# Supplementary Note: Stepwise substitutions in a nanobody against a YCII-related domain-containing protein

## The starting design and how it sits

The starting design is a 113-residue nanobody. Its target is a YCII-related domain-containing protein from Pseudomonadota, and the sequence shown may be one domain of it. Every structure and every outcome described here is computed; none has been measured.

Target sequence: MFVVLLTYTKPMDAVEAVRGIHREFLDRLYQQDILLASGPQIPKTGGVLIARGGRSKDELMDILREDPFYIQDMATYNIIEFDPVKHHAAIKDLL

Starting design: DVQLQASGGGSVQAGGSLRLSCVASQNILSINLMGWYRQVPGSQRERVALIFYKSAAYAGSVEGRFTISRDNAKNSIYLQMNNLKPEDSAVYYCRANRFGSYWGQGTQVTVSS

Computed backbone of the complex, before any changes:
Amino acid sequence: MFVVLLTYTKPMDAVEAVRGIHREFLDRLYQQDILLASGPQIPKTGGVLIARGGRSKDELMDILREDPFYIQDMATYNIIEFDPVKHHAAIKDLL
Amino acid sequence: DVQLQASGGGSVQAGGSLRLSCVASQNILSINLMGWYRQVPGSQRERVALIFYKSAAYAGSVEGRFTISRDNAKNSIYLQMNNLKPEDSAVYYCRANRFGSYWGQGTQVTVSS
Repeated sequence: MFVVLLTYTKPMDAVEAVRGIHREFLDRLYQQDILLASGPQIPKTGGVLIARGGRSKDELMDILREDPFYIQDMATYNIIEFDPVKHHAAIKDLL
Repeated sequence: DVQLQASGGGSVQAGGSLRLSCVASQNILSINLMGWYRQVPGSQRERVALIFYKSAAYAGSVEGRFTISRDNAKNSIYLQMNNLKPEDSAVYYCRANRFGSYWGQGTQVTVSS
């Protein structure tokens, strides 16, 4: 599984201007069964994506390079891969 | 490689309208993010409008006046520019992003007061 940490590199007004097309990109990743959850950090310094396993970190990064936030230089991306050796039974089939 | 050809520029009076077109040489179904930028001499190119599938984003200075659209059958994007102002005068460029950036030739827009 993956945790992707987005850190904003532009002021919030610049980030908000492209947020709609970023959400369209995420909707397509949900449709492809790549993402499990996503949302803004608290406090709102960036975002978090939770992605399914089955791809390499490099394959996931290639997908994320198509994100309007990445292309427009709105955020940096830190991908953390982990082995979910312990997990809630409800998500066993989502790993 | 993607080749982009922009057209539709010209001279209009303030309050007028223009429609820019950008035709891609290849199938744009595989190009997820496209857009329009503009440049005044001596300044950096500034973002005007972006389109990602059917969702769009606009610079604040053009929101409500400009509309970006995409026609996959014609391998084209468009910029409908309404209620034009002298400050909209610039060279307009189209851009496509797919594993890198591809730029069209500019088309001049001149808005006289």

Residues are numbered sequentially along each chain, not by an antibody numbering scheme. In the modelled complex, the nanobody covers two helical stretches of the target. The first runs from A17 to R28, the second from R65 to Q72. Together they present a greasy strip (V18, I21, F25, P68, I71) edged by charged and polar residues (E24, R28, E66, Q72).

CDR2 does much of the work. Binder F52 lies against target I21, E24, F25 and P68, L50 against I21 and Q72, and A57 against V18 and I21. Binder Y53 and S55 add hydrogen bonds to target R28 and E24 respectively. From CDR1, L33 covers P68 and I71; from CDR3, N97 rests on I71. Two framework residues, Y37 and R47, hydrogen-bond to target Q72.

Each round is compared with the best design so far, which at the outset is this one.

## Round 1: N32M/L50V/Y53L

Once N32M/L50V/Y53L is made, the binder is predicted to grip the target far more loosely than the best design so far does. In that design, N32 in CDR1 only grazes target E66, while in CDR2 L50 covers I21 and Q72, and Y53 meets E24 and R28 with a hydrogen bond to R28. The variant has no reliably modelled pose, so its new contacts cannot be read. One possible factor is that valine is shorter than leucine and fills less space beside I21, but the three changes are not separated. None is kept.

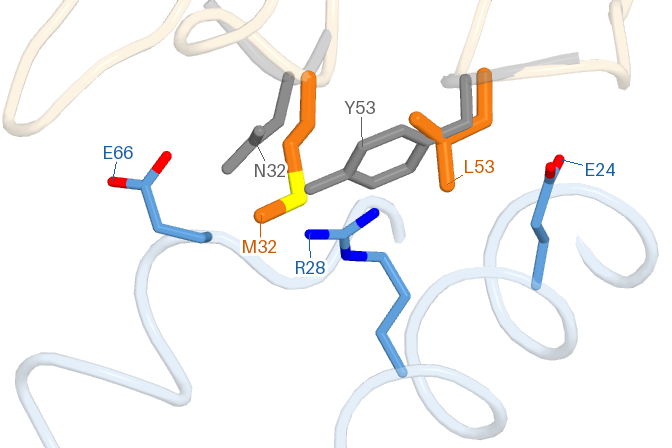
Close-up of Y53L and N32M near target residues E24, R28 and E66, with the old side chains in gray, the new ones in orange and the target in blue. Each close-up shows one of several predicted models, with close polar atoms joined by dashes; the text follows the consensus of the predictions, so the two can differ.

## Round 2: N32S/L50Y/F99L

As a result of N32S/L50Y/F99L, predicted affinity toward the target is lost, and by a wide margin. N32 and the CDR3 residue F99 each make only marginal contact with target E66, whereas L50 sits directly on I21 and Q72. Again the model offers no dependable placement for the variant. Tyrosine is bulkier than leucine and carries a polar hydroxyl, which may suit the ground beside I21 poorly; the other two substitutions could contribute as well. The starting design remains the reference.

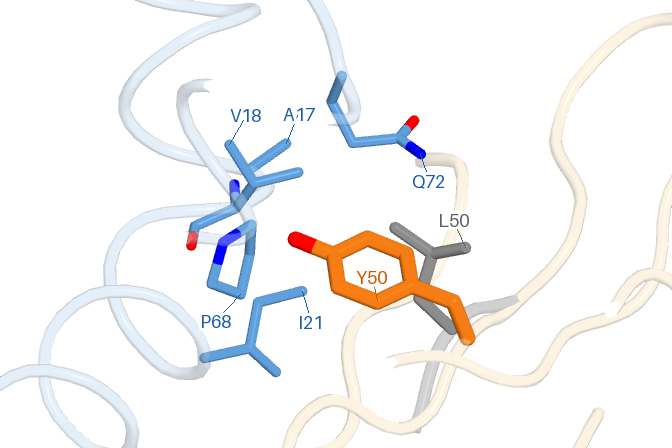
Close-up of L50Y, laid onto the earlier design's pose, near target residues A17, V18, I21, P68 and Q72.

## Round 3: Y53G/S55A/N97H

It is Y53G/S55A/N97H that is being evaluated, and the resulting binder is predicted to be a tighter binder of the target than the best design so far. All three substitutions are carried forward.

The gain comes despite visible losses in CDR2: G53 only skims target E24 and R28, without tyrosine's hydrogen bond, and A55 keeps its contact with I21 but gives up the serine's hydrogen bond to E24. In CDR3, H97 stays on I71 and adds a hydrogen bond to E66. Elsewhere, F52 now also reaches R28, and F99 lies against E66 while its backbone hydrogen-bonds to it. Histidine's polar ring is a plausible partner for acidic E66, though the round does not show which substitution matters most.

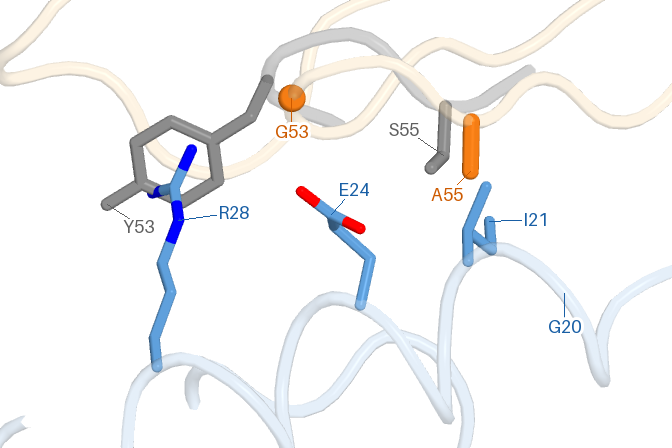
Close-up of S55A and Y53G near target residues G20, I21, E24 and R28.

## Round 4: S101D

After S101D, the binder likely binds tighter, according to the prediction, and D101 joins the best design so far. The contacts do not explain why. Neither the serine nor the aspartate at this CDR3 position has a steady contact with the target, and the only listed change is a small loss elsewhere, where A57 no longer touches I21. Any benefit is presumably indirect, and the model does not show its route.

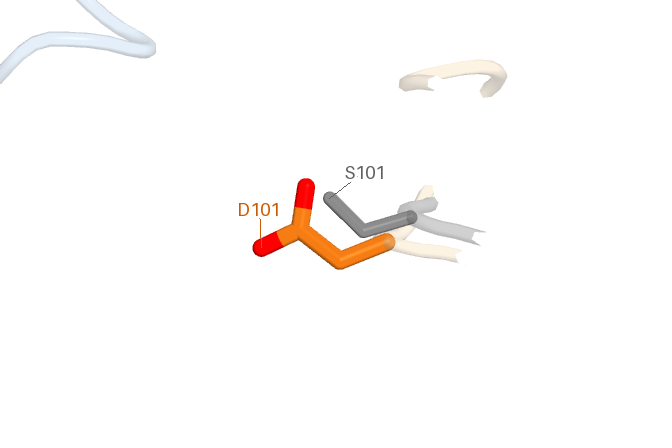
Close-up of S101D, with no target residue close enough to be drawn.

## Round 5: I31V/F52I/H97D

I31V/F52I/H97D: a far worse binder, by prediction. Before the change, I31 in CDR1 lies against target R28, F52 spans I21, E24, F25, R28 and P68, and H97 touches I71 and hydrogen-bonds to E66. Afterwards no pose can be trusted. Aspartate would bring a negative charge toward E66, which is itself acidic, and this may be part of the problem. Isoleucine also replaces the broad aromatic ring of F52, so the blame cannot be assigned. All three substitutions are dropped.

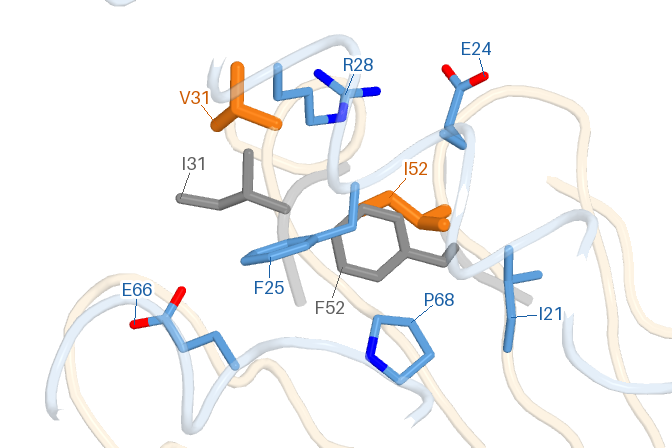
Close-up of F52I and I31V near target residues I21, E24, F25, R28, E66 and P68.

## Round 6: F99N

Once F99N is made, the binder is predicted to grip the target more loosely than the best design so far does. F99 meets target E66 in two ways, through its side chain and through a backbone hydrogen bond. N99 keeps the backbone bond but loses the side-chain contact. That is the only recorded difference, and whether it accounts for the whole drop is uncertain. Phenylalanine stays.

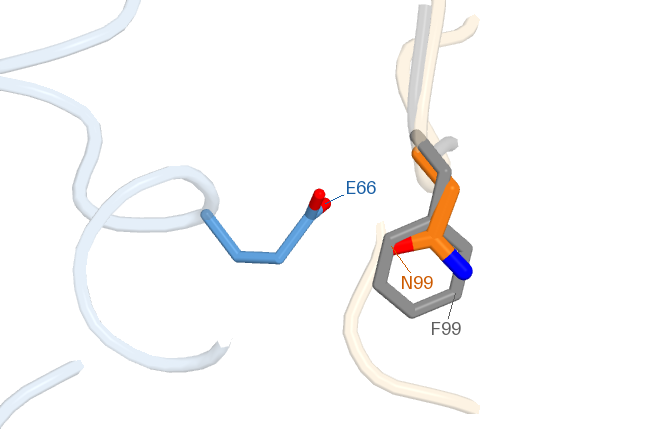
Close-up of F99N near target residue E66.

## Round 7: I31D/L50I/K54F

As a result of I31D/L50I/K54F, predicted affinity toward the target is lost. This happens even though D31 forms a salt bridge with target R28, where I31 had only rested against it. I50 keeps leucine's contacts with I21 and Q72. At position 54 in CDR2, the backbone hydrogen bond to E24 survives, but the lysine side chain's contact with that residue does not. Phenylalanine has no positive charge to offer acidic E24, which may outweigh the new salt bridge, although the round does not isolate it. The earlier design stands.

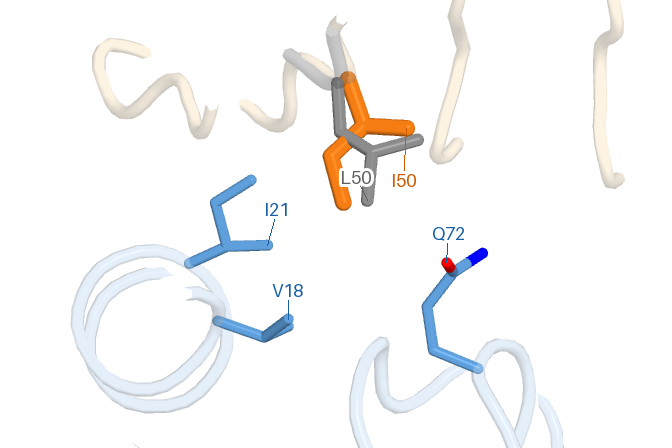
Close-up of L50I near target residues V18, I21 and Q72.

## Round 8: L33Y/F52S/A55G

It is L33Y/F52S/A55G that is being evaluated, and the resulting binder is predicted to be a far looser binder of the target than the best design so far. The three original residues form much of the greasy contact: L33 on target P68 and I71, F52 across I21, E24, F25, R28 and P68, and A55 on I21 and E24. The variant yields no reliable pose. Serine is small and polar, so it probably cannot replace the phenylalanine's coverage, but the other changes may hurt too. None is retained.

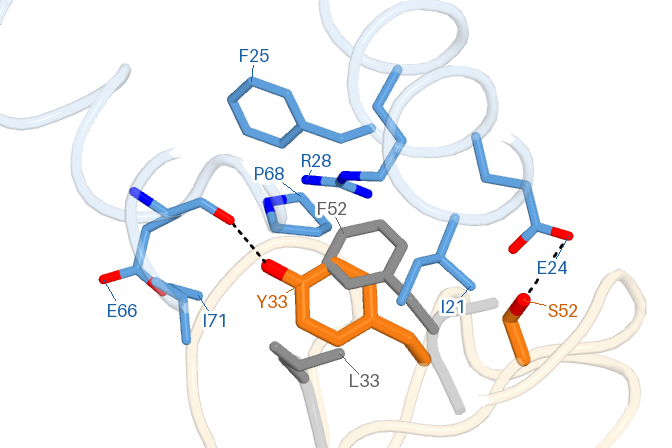
Close-up of F52S and L33Y near target residues I21, E24, F25, R28, E66, P68 and I71.

## Round 9: S30N/N32G/F99G

After S30N/N32G/F99G, the binder likely binds tighter, according to the prediction, and all three substitutions are carried forward. The contact list alone would not suggest this. S30 in CDR1 had hydrogen bonds to target R28 through both side chain and backbone, and N30 has no steady contact at all. Position 32 moves from grazing E66 to grazing R28. G99 loses phenylalanine's side-chain contact with E66 but keeps the backbone hydrogen bond. An aromatic ring at position 99 therefore seems dispensable in this combination; the source of the gain remains unexplained.

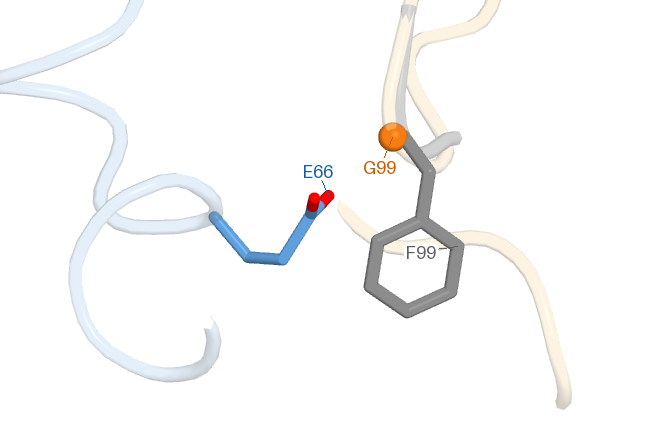
Close-up of F99G near target residue E66.

## Round 10: A57R

A57R: a far worse binder, by prediction. A57, at the end of CDR2, lies against target V18. With arginine there, the model no longer gives a confident placement. Because this substitution is tested alone, the loss belongs to it. The likely reason is size and charge: a long, positively charged side chain replaces a small one beside a greasy valine. Alanine is kept.

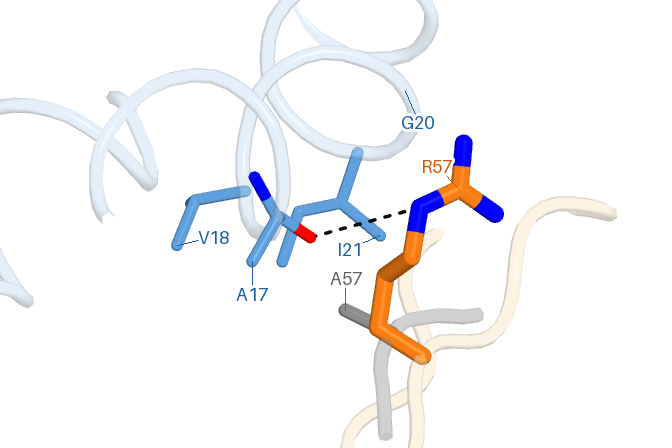
Close-up of A57R near target residues A17, V18, G20 and I21.

## Round 11: F52A/K54R/R98K

Once F52A/K54R/R98K is made, the binder is predicted to grip the target far more loosely than the best design so far does. A52 still touches target I21 but loses E24, F25, R28 and P68. R54 only brushes E24, where lysine had rested against it, and position 98 in CDR3 makes the same marginal contact with E66 before and after. A57 also comes away from V18. Binder R70 no longer sits near the like-charged R28, a relief that evidently does not compensate. Alanine's small size offers a natural explanation, though K54R may add to the loss. The best design is unchanged.

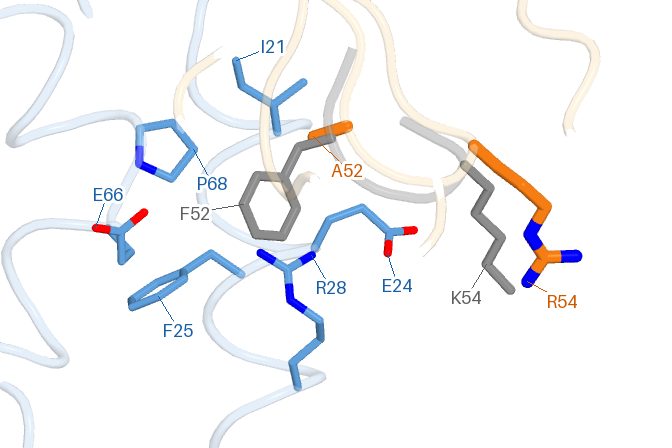
Close-up of F52A and K54R near target residues I21, E24, F25, R28, E66 and P68.

## Round 12: L33I

As a result of L33I, predicted affinity toward the target is lost, again by a wide margin. Leucine and isoleucine are equally greasy and similar in size, and both touch target P68 and I71. The contacts therefore do not explain the result. The two side chains branch at different points, so a subtle difference in fit is possible, but the model does not demonstrate one. Leucine stays at position 33.

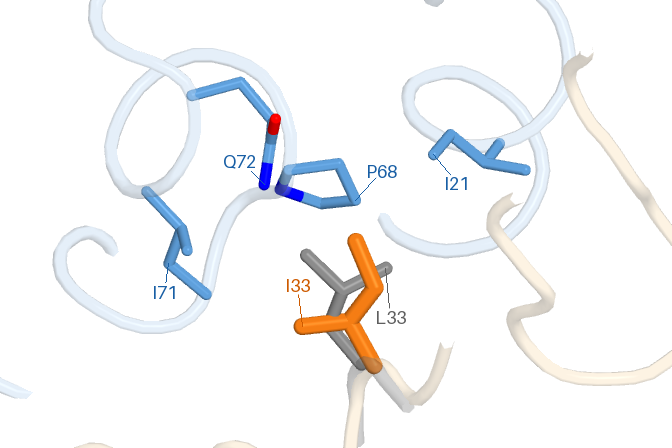
Close-up of L33I near target residues I21, P68, I71 and Q72.

## Round 13: L50F/K54I/G99I

It is L50F/K54I/G99I that is being evaluated, and the resulting binder is predicted to be a far looser binder of the target than the best design so far. F50 keeps its contact with target Q72 but loses I21, and I54 barely reaches E24. The backbone hydrogen bond from position 99 to E66 persists. Around these sites, L33 gains contact with Q72, while A57 shifts from V18 to I21. The larger phenylalanine may fit less well beside I21, but three substitutions arrive together and none can be singled out. All are discarded.

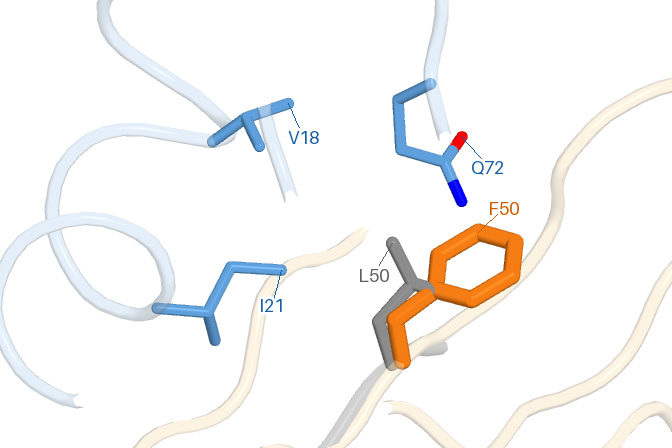
Close-up of L50F near target residues V18, I21 and Q72.

## Round 14: F52Q

After F52Q, the binder likely binds far more loosely, according to the prediction. Here position 52 is tested alone. Q52 still touches target I21 and P68 but no longer reaches E24, F25 or R28. The like-charge approach of binder R70 to R28 also disappears, without rescuing the design. Glutamine is polar and lacks an aromatic ring, so it probably makes a poor substitute on this greasy surface. F52 is retained.

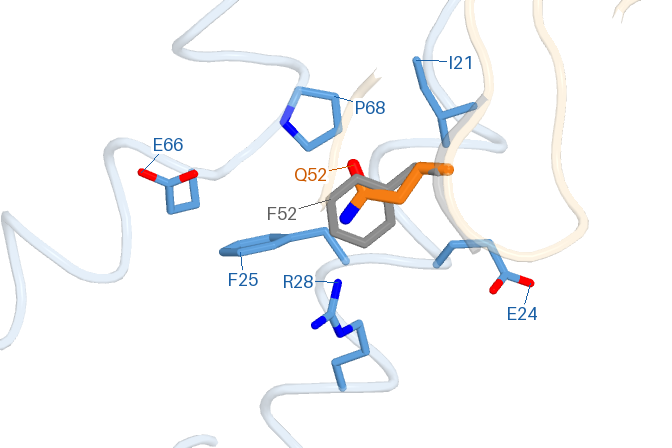
Close-up of F52Q near target residues I21, E24, F25, R28, E66 and P68.

## Round 15: G99R

G99R: no real change in predicted binding. The backbone hydrogen bond to target E66 is present with either residue, and the arginine side chain adds no listed contact, despite a charge that could complement E66. The unchanged backbone bond fits the flat outcome. R99 is not adopted, and G99 remains.

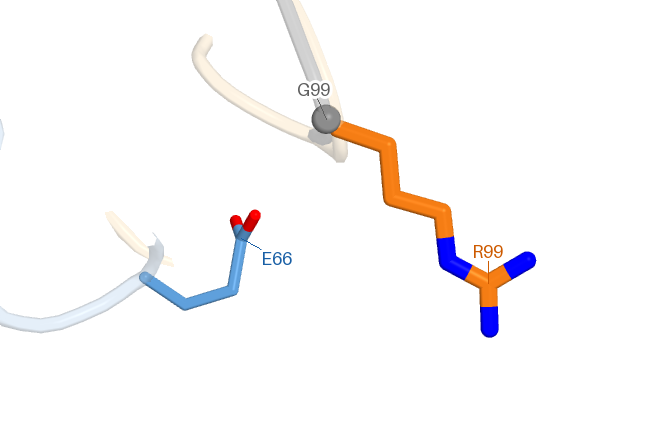
Close-up of G99R near target residue E66.

## Round 16: L33H

Once L33H is made, the binder is predicted to grip the target far more loosely than the best design so far does. H33 keeps the contacts with target P68 and I71, and even gains both contact and a hydrogen bond with Q72. The extra bond does not pay for the change, perhaps because a polar ring is less at home than leucine against P68 and I71. The substitution is rejected.

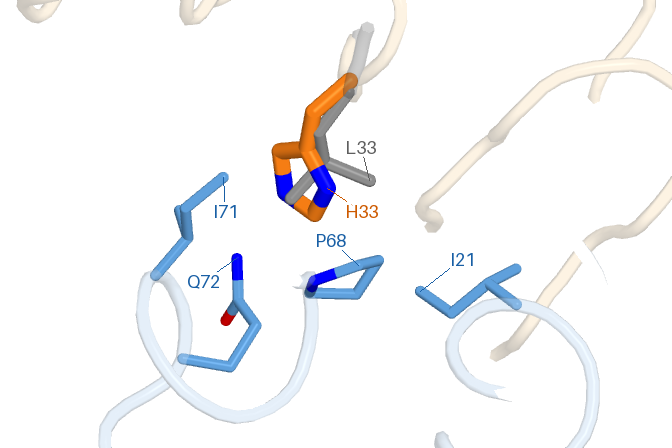
Close-up of L33H near target residues I21, P68, I71 and Q72.

## The final design

The overall best is the design reached in round 9. It carries S30N, N32G, Y53G, S55A, N97H, F99G and S101D, and it is predicted to bind far better than the starting design.

Final design: DVQLQASGGGSVQAGGSLRLSCVASQNILNIGLMGWYRQVPGSQRERVALIFGKAAAYAGSVEGRFTISRDNAKNSIYLQMNNLKPEDSAVYYCRAHRGGDYWGQGTQVTVSS

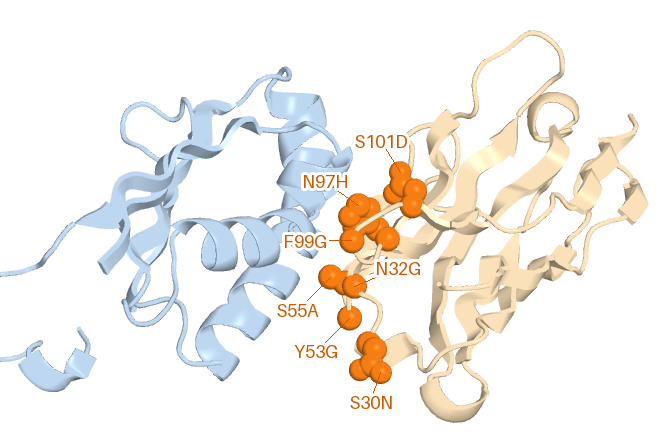
The whole final complex, with the target in pale blue, the binder in pale orange and the side chains that differ from the start as orange spheres.

## What this target wants from a binder

The predictions favor a greasy core set against the target's two helical stretches. Position 52 needs a large aromatic side chain: phenylalanine covers I21, F25 and P68 and reaches E24 and R28, glutamine alone fails badly, and isoleucine, serine and alanine all appear in losing combinations. Position 33 favors leucine specifically, since isoleucine and histidine each fail alone even while touching P68 and I71. Leucine also looks best at position 50, although its replacements were only ever tested alongside other changes.

Small residues suit the edge of CDR2. Position 57 favors alanine over arginine beside V18. Alanine at 55 and glycine at 53 belong to a winning combination, so their separate value is unproven. Lysine at 54, near acidic E24, is worth keeping, with the same caution.

In CDR3, histidine at 97 appears in a gain and aspartate, near acidic E66, in a loss, neither in isolation. Position 99 holds E66 through its backbone; glycine and arginine are predicted to serve equally well there, while asparagine falls short of phenylalanine in the earlier background. Aspartate at 101 helps for reasons the contacts do not reveal.

Above all, the predictions advise against trading greasy coverage for polar contacts. New hydrogen bonds or salt bridges do not guarantee a gain here, and losing some does not prevent one.